Swaps in a minibinder against a polyketide cyclase

The target was a polyketide cyclase from Actinomycetes.

Target sequence: MDVNDYRFVSDWYLPADRDATFDALVDVASYPQWWPQVRSVEQYDAETATVMVRSFLPYSLRVLTTQSRKDRGAGVLEARLDGDMTGCSRWTLTATGTGCAVRYEQQVVARRALLRRLGLVARPFFRLNHAVMMRAGERGLRRYVGSD

Starting binder, 67 residues: DEEELERFLKVLSESEKQILLAFYLFRKYRRRGYSDIEAFKRAFREARRRVRRGKGQSWFELIKELI

All structures here were computed rather than measured, so every effect on binding is a prediction.

1. On this prediction, D36E/F40W/F44K would make binding much weaker than in the starting binder, which served as the reference. The mutant could not be placed reliably on the target. Binder F40 had rested against target F56, L57, F125, L128, N129 and V132, F44 against F56, L57, P58 and F125, and D36 against L128. Extra bulk and a positive charge probably suited this oily patch poorly.

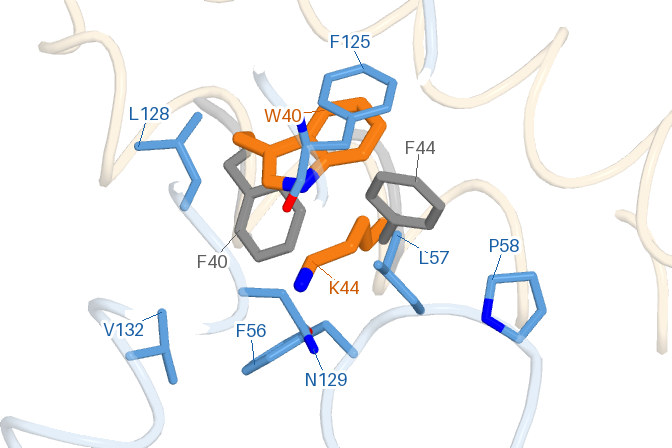
F40W and F44K overlaid on the reference pose by target F56, L57 and F125, with old side chains gray, new ones orange and target residues blue. Only one of the repeated predictions is pictured each time, with dashes for its possible hydrogen bonds; only those that persist from model to model count as bonds in the text.

2. Computed for S13D/S15G/F23R: much weaker binding, with no dependable placement. Binder S13, in a loop, had only grazed target L114, but S15 had hydrogen-bonded to the backbone of target P58, and F23 had covered target V121 and F125. Glycine may have loosened the second helix, while arginine brought charge to a nonpolar contact.

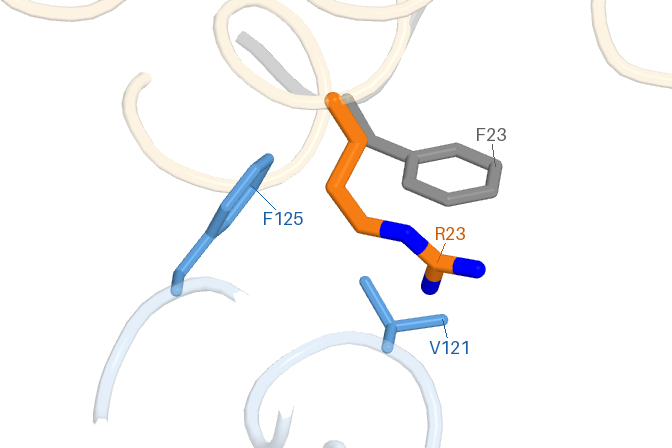
F23R overlaid on the reference pose, with target V121 and F125.

3. Mutant S13I/E16M was classed as strongly affinity-reducing in the prediction, and its position was uncertain. Binder E16, in the second helix, had lain against target L114, R117 and L118 and formed a salt bridge with R117. Methionine could not supply that charge pairing, a plausible cost, although the loop swap may also have mattered.

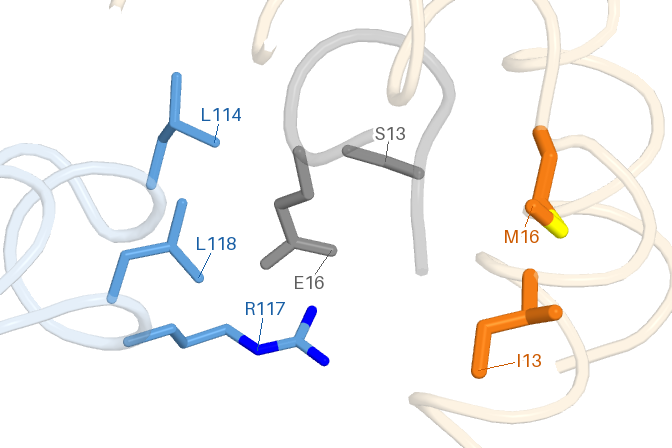
E16M and S13I overlaid on the reference pose, with target L114, R117 and L118.

4. E16Q/F23L was predicted to weaken binding greatly, and no trustworthy complex emerged. Glutamine kept the shape of binder E16 without its charge for target R117, and leucine offered target V121 and F125 less surface than F23 had. Either seemingly mild swap could have been responsible.

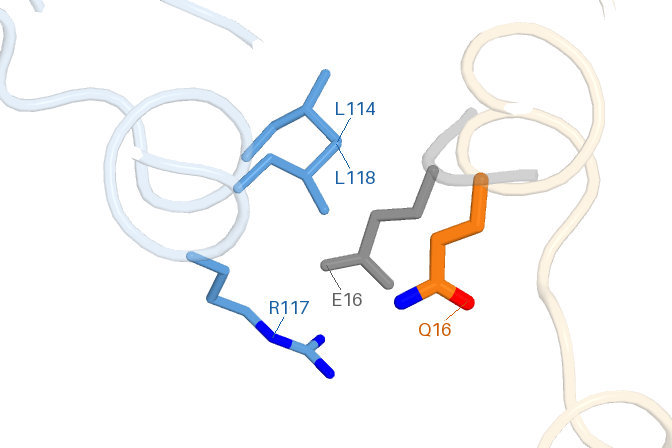
E16Q overlaid on the reference pose, with target L114, R117 and L118.

5. For I37F/K41R, the computed result was far weaker binding and an unresolved placement. In the binder's third helix, I37 had touched target L128, V132 and R135, and K41 had touched target F56 and V132. Both replacements were larger and may have crowded the area around V132.

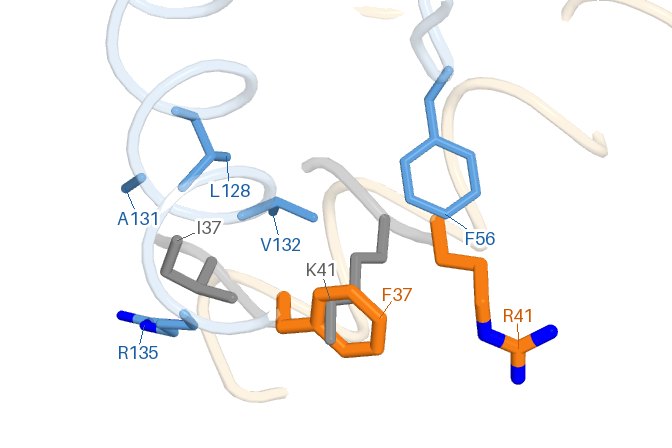
I37F and K41R, with target F56, L128, V132 and R135.

6. The prediction put E16M/F40Q/R48V in the strongly affinity-reducing class, without a reliable binding geometry. Binder R48 had only brushed target F56. The likelier costs were removing the charge that paired with target R117 and putting a polar amide where binder F40 had met a largely hydrophobic surface.

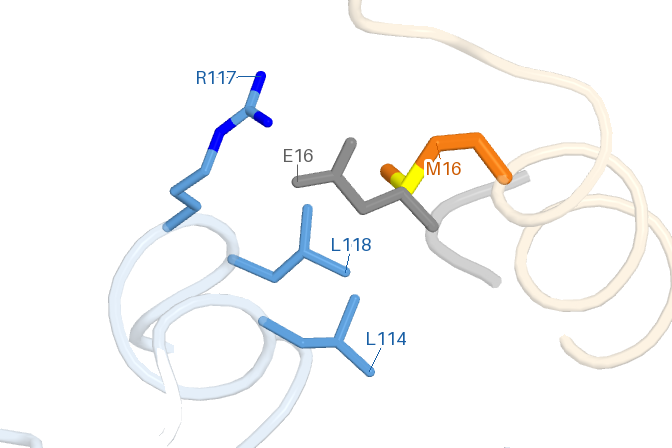
E16M overlaid on the reference pose, with target L114, R117 and L118.

7. As modelled, E16Y/F40Y would make binding much weaker. The mutant had no well-defined position on the target. Tyrosine at binder position 16 could not form the salt bridge to target R117, and at position 40 it added a hydroxyl that may have been costly to bury near target F56, L57 and F125.

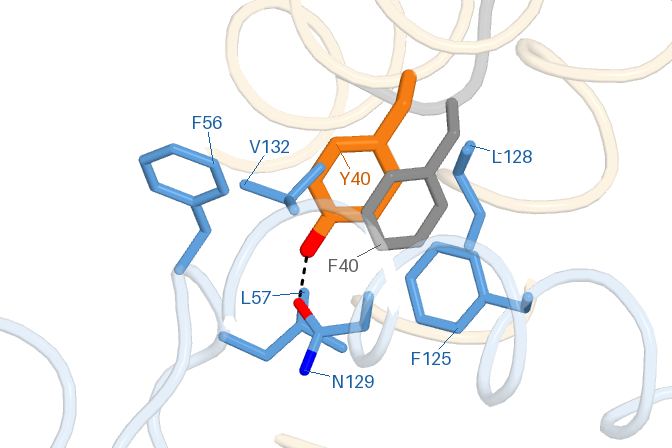
F40Y, with target F56, L57, F125 and N129.

8. Computed for S15P/I19V/K41I: tighter binding, and this mutant became the reference. Binder P15 stayed against target P58, without serine's hydrogen bond or its contact with L114. V19 kept target P58, L118 and F125 but also left L114, and I41 met target F56 and V132 as lysine had. Elsewhere, binder I37 lost target L128 and F44 lost P58. Those losses did not explain the gain. Proline may have steadied the start of the second helix, or isoleucine may have suited its nonpolar neighbors better than a charged lysine.

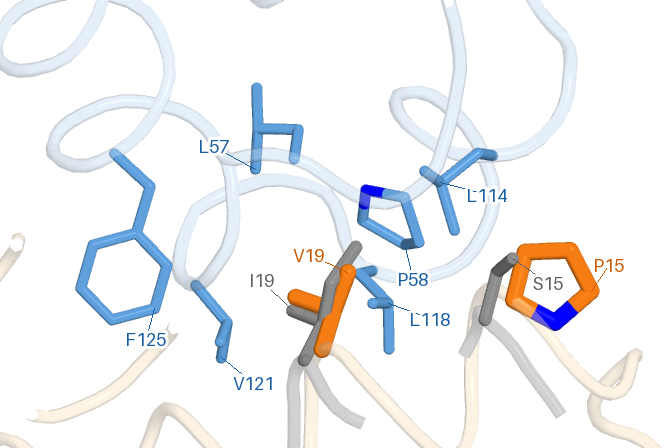
I19V and S15P, with target P58, L114, L118 and F125.

9. Mutant F44M/R48K was predicted to be affinity-enhancing and was carried forward as the reference. In the third helix, M44 retained phenylalanine's contacts with target F56, L57 and F125, and binder F40 gained a contact with L57. K48 made no lasting contact, whereas R48 had by then been hydrogen-bonding to the target F56 backbone. Flexible methionine possibly let the hydrophobic cluster settle more closely, although neither swap was tried alone.

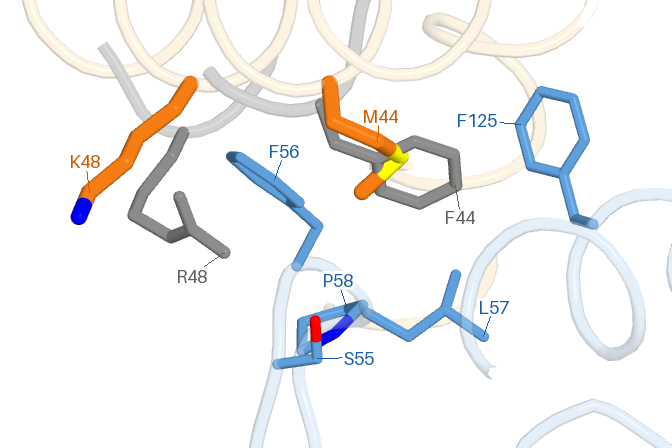
F44M and R48K, with target F56, L57, P58 and F125.

10. On this prediction, S13G/L20N/F26D would make binding far weaker. No credible placement was found. In the binder's second helix, L20 had touched target L118 and F26 had touched target F125 and L128. An amide and an acid were probably poor partners for these oily side chains, and glycine may have made the loop floppier.

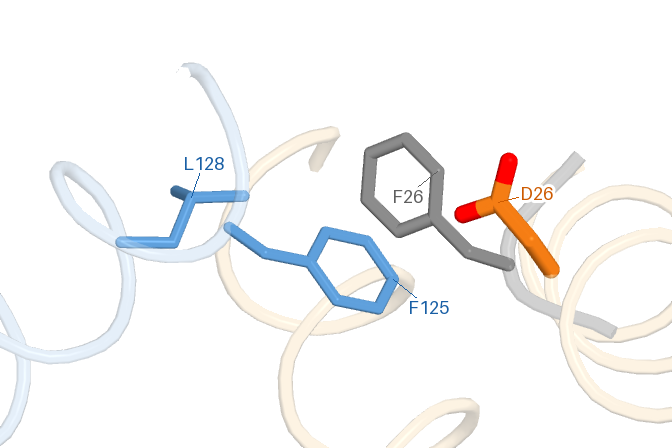
F26D overlaid on the reference pose, with target F125 and L128.

11. The calculation for I37L/R45L gave much weaker binding. Binder L37 kept target R135 but touched V132 in place of A131, and L45 met target F56 as arginine had. Binder Q18 lost its contact with target P58. These small shifts did not account for so large a drop.

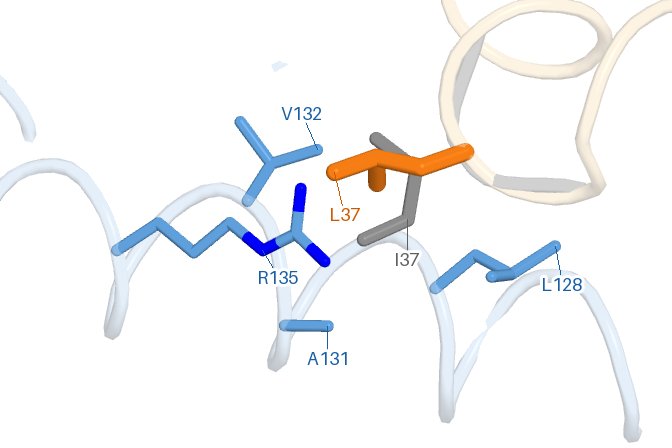
I37L, with target A131, V132 and R135.

12. Mutant F26L/R45N was classed as strongly affinity-reducing by the prediction. Binder L26 reached target F125 but no longer L128, N45 scarcely reached target F56, and binder F40 lost target L57. Both new side chains were smaller, which probably left the hydrophobic surface less well covered.

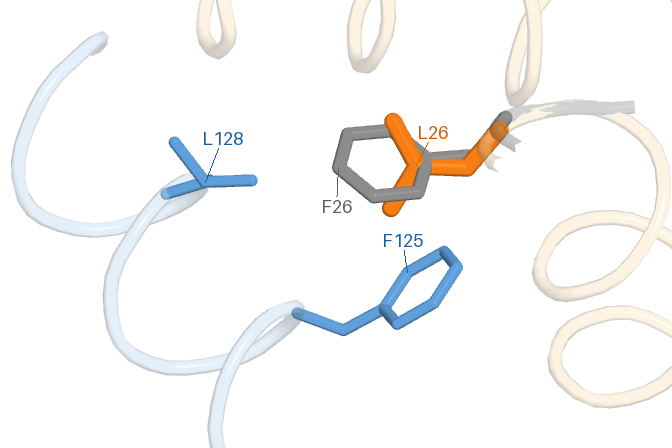
F26L, with target F125 and L128.

13. E16F/F40Y was expected to make binding much weaker. Binder E16 had touched target L115, R117 and L118, holding R117 through both a salt bridge and a backbone hydrogen bond, whereas F16 touched only L114 and L118. Binder F8 also lost target L118, and V11 and L12 lost R117, suggesting that glutamate had helped organize this region. Y40 gained a hydrogen bond to target N129 but gave up L57.

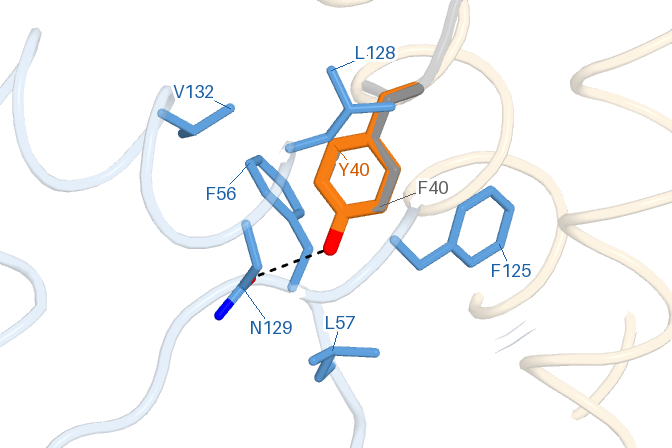
F40Y, with target F56, L57, F125 and N129.

14. Computed for E16M/F26M: much weaker binding, with the binder's location left in doubt. Methionine lacked the carboxylate with which binder E16 had held target R117, and at position 26 it replaced the flat ring lying against target F125 and L128. The side chain accepted at position 44 apparently was no general substitute, though these two effects could not be separated.

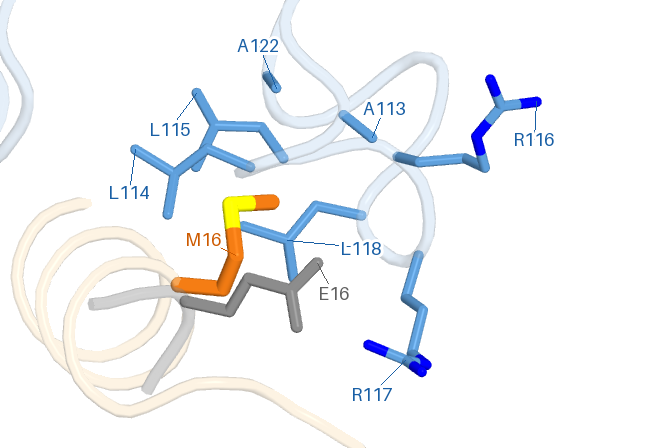
E16M overlaid on the reference pose, with target L115, R116, R117 and L118.

15. Mutant Q18L/K48R fell in the predicted affinity-enhancing class and became the reference. Binder L18 touched target P58 as glutamine had, now with a nonpolar side chain to match the proline ring. Restoring binder R48 recovered the hydrogen bond to the target F56 backbone, despite bringing a positive charge near target R54. Either swap could have helped, and the result suggested that lysine had not been the source of the gain in mutant 9.

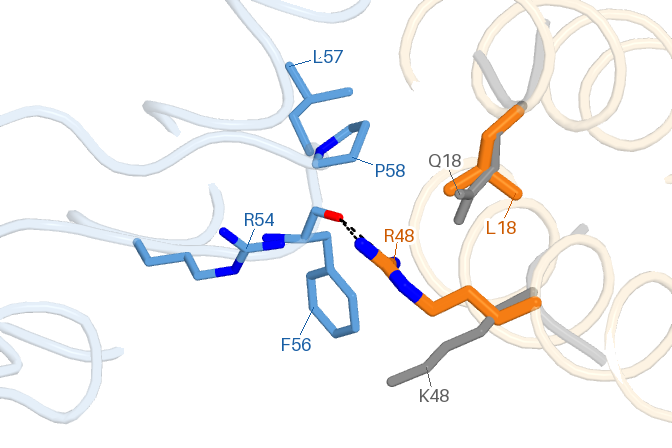
K48R and Q18L, with target R54, F56 and P58.

16. By this prediction, F8Y/F23W/F40L would weaken binding sharply, and the complex could not be modelled with confidence. F8, in the binder's first helix, had touched target L118. Tyrosine added polarity there, tryptophan added bulk beside target V121 and F125, and leucine removed the central ring at position 40. Any of these could have disturbed the fit.

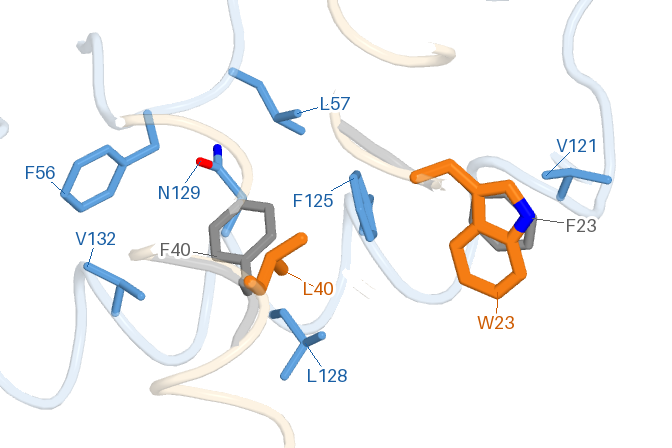
F40L and F23W overlaid on the reference pose, with target F56, V121, F125 and V132.

17. For L12Y/I37Q, computed binding was far weaker. Binder Y12, in the loop, kept leucine's contacts with target R117 and L118. Q37 hydrogen-bonded to target R135 but gave up isoleucine's packing against A131, V132 and R135. Binder F8 lost target L118, and E16 lost both L115 and a hydrogen bond to the R116 backbone. The new polar contact apparently did not make up for these losses.

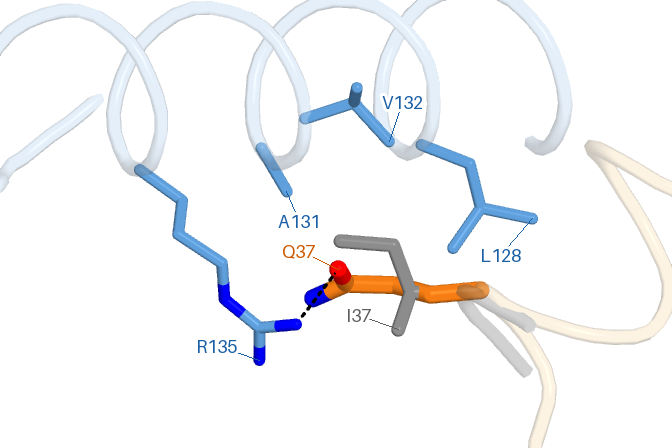
I37Q, with target A131, V132 and R135.

18. Mutant M44L/R48Y was predicted to be strongly affinity-reducing. Binder Y48 hydrogen-bonded to the backbone of target F56 and L57 and touched P58, but L44 kept only F56, losing L57 and F125. Binder V19 traded target P58 for F56, L20 lost L118, and I37 lost A131. Shorter, branched leucine may have failed to span the patch that methionine and phenylalanine had both covered, or tyrosine may have displaced the binder.

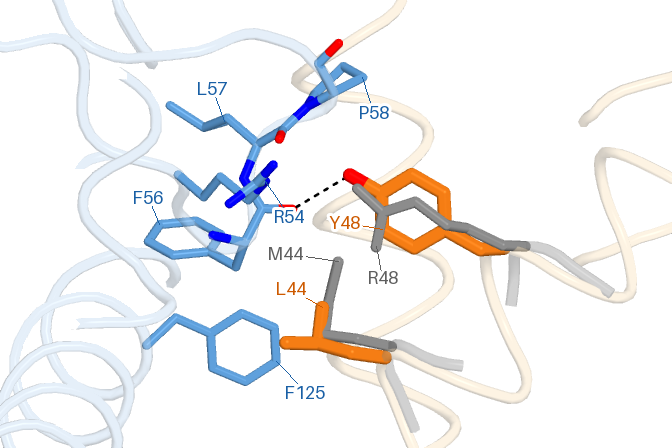
R48Y and M44L, with target F56, L57, P58 and F125.

Mutant 15 was the best design overall, with a confidently modelled interface and far stronger predicted binding than the starting binder. It carried S15P/Q18L/I19V/K41I/F44M, with position 48 returned to arginine.

Final binder: DEEELERFLKVLSEPEKLVLLAFYLFRKYRRRGYSDIEAFIRAMREARRRVRRGKGQSWFELIKELI

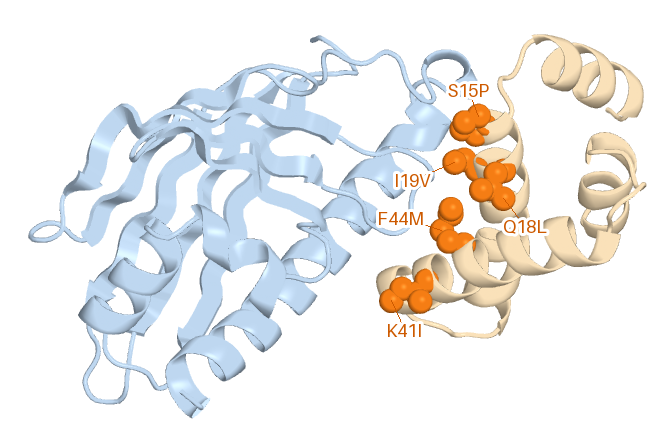
The final complex, with the target pale blue, the binder pale orange and side chains that differ from the start as orange spheres.

The predictions favored a mostly hydrophobic binder face spanning the target's F56–P58 loop and its helical surface from L118 to V132. Binder F40 sat at the center, with F23 and F26 against target F125, a long, flexible M44 beside it, and I37 and I41 around target V132. Nonpolar P15, L18 and V19 surrounded target P58, while F8, L12 and L20 covered target L118. At the edges, the favored design paired binder E16 with target R117 and E38 with R135, and used R48 to reach the F56 backbone.

The predictions argued against removing the acid at position 16, replacing the phenylalanines at 23, 26 and 40 or the isoleucine at 37, shortening R45, and putting charge into the oily center. New hydrogen bonds did not rescue mutants that also lost packing. Because every mutant combined swaps, these preferences for individual positions remained inferences.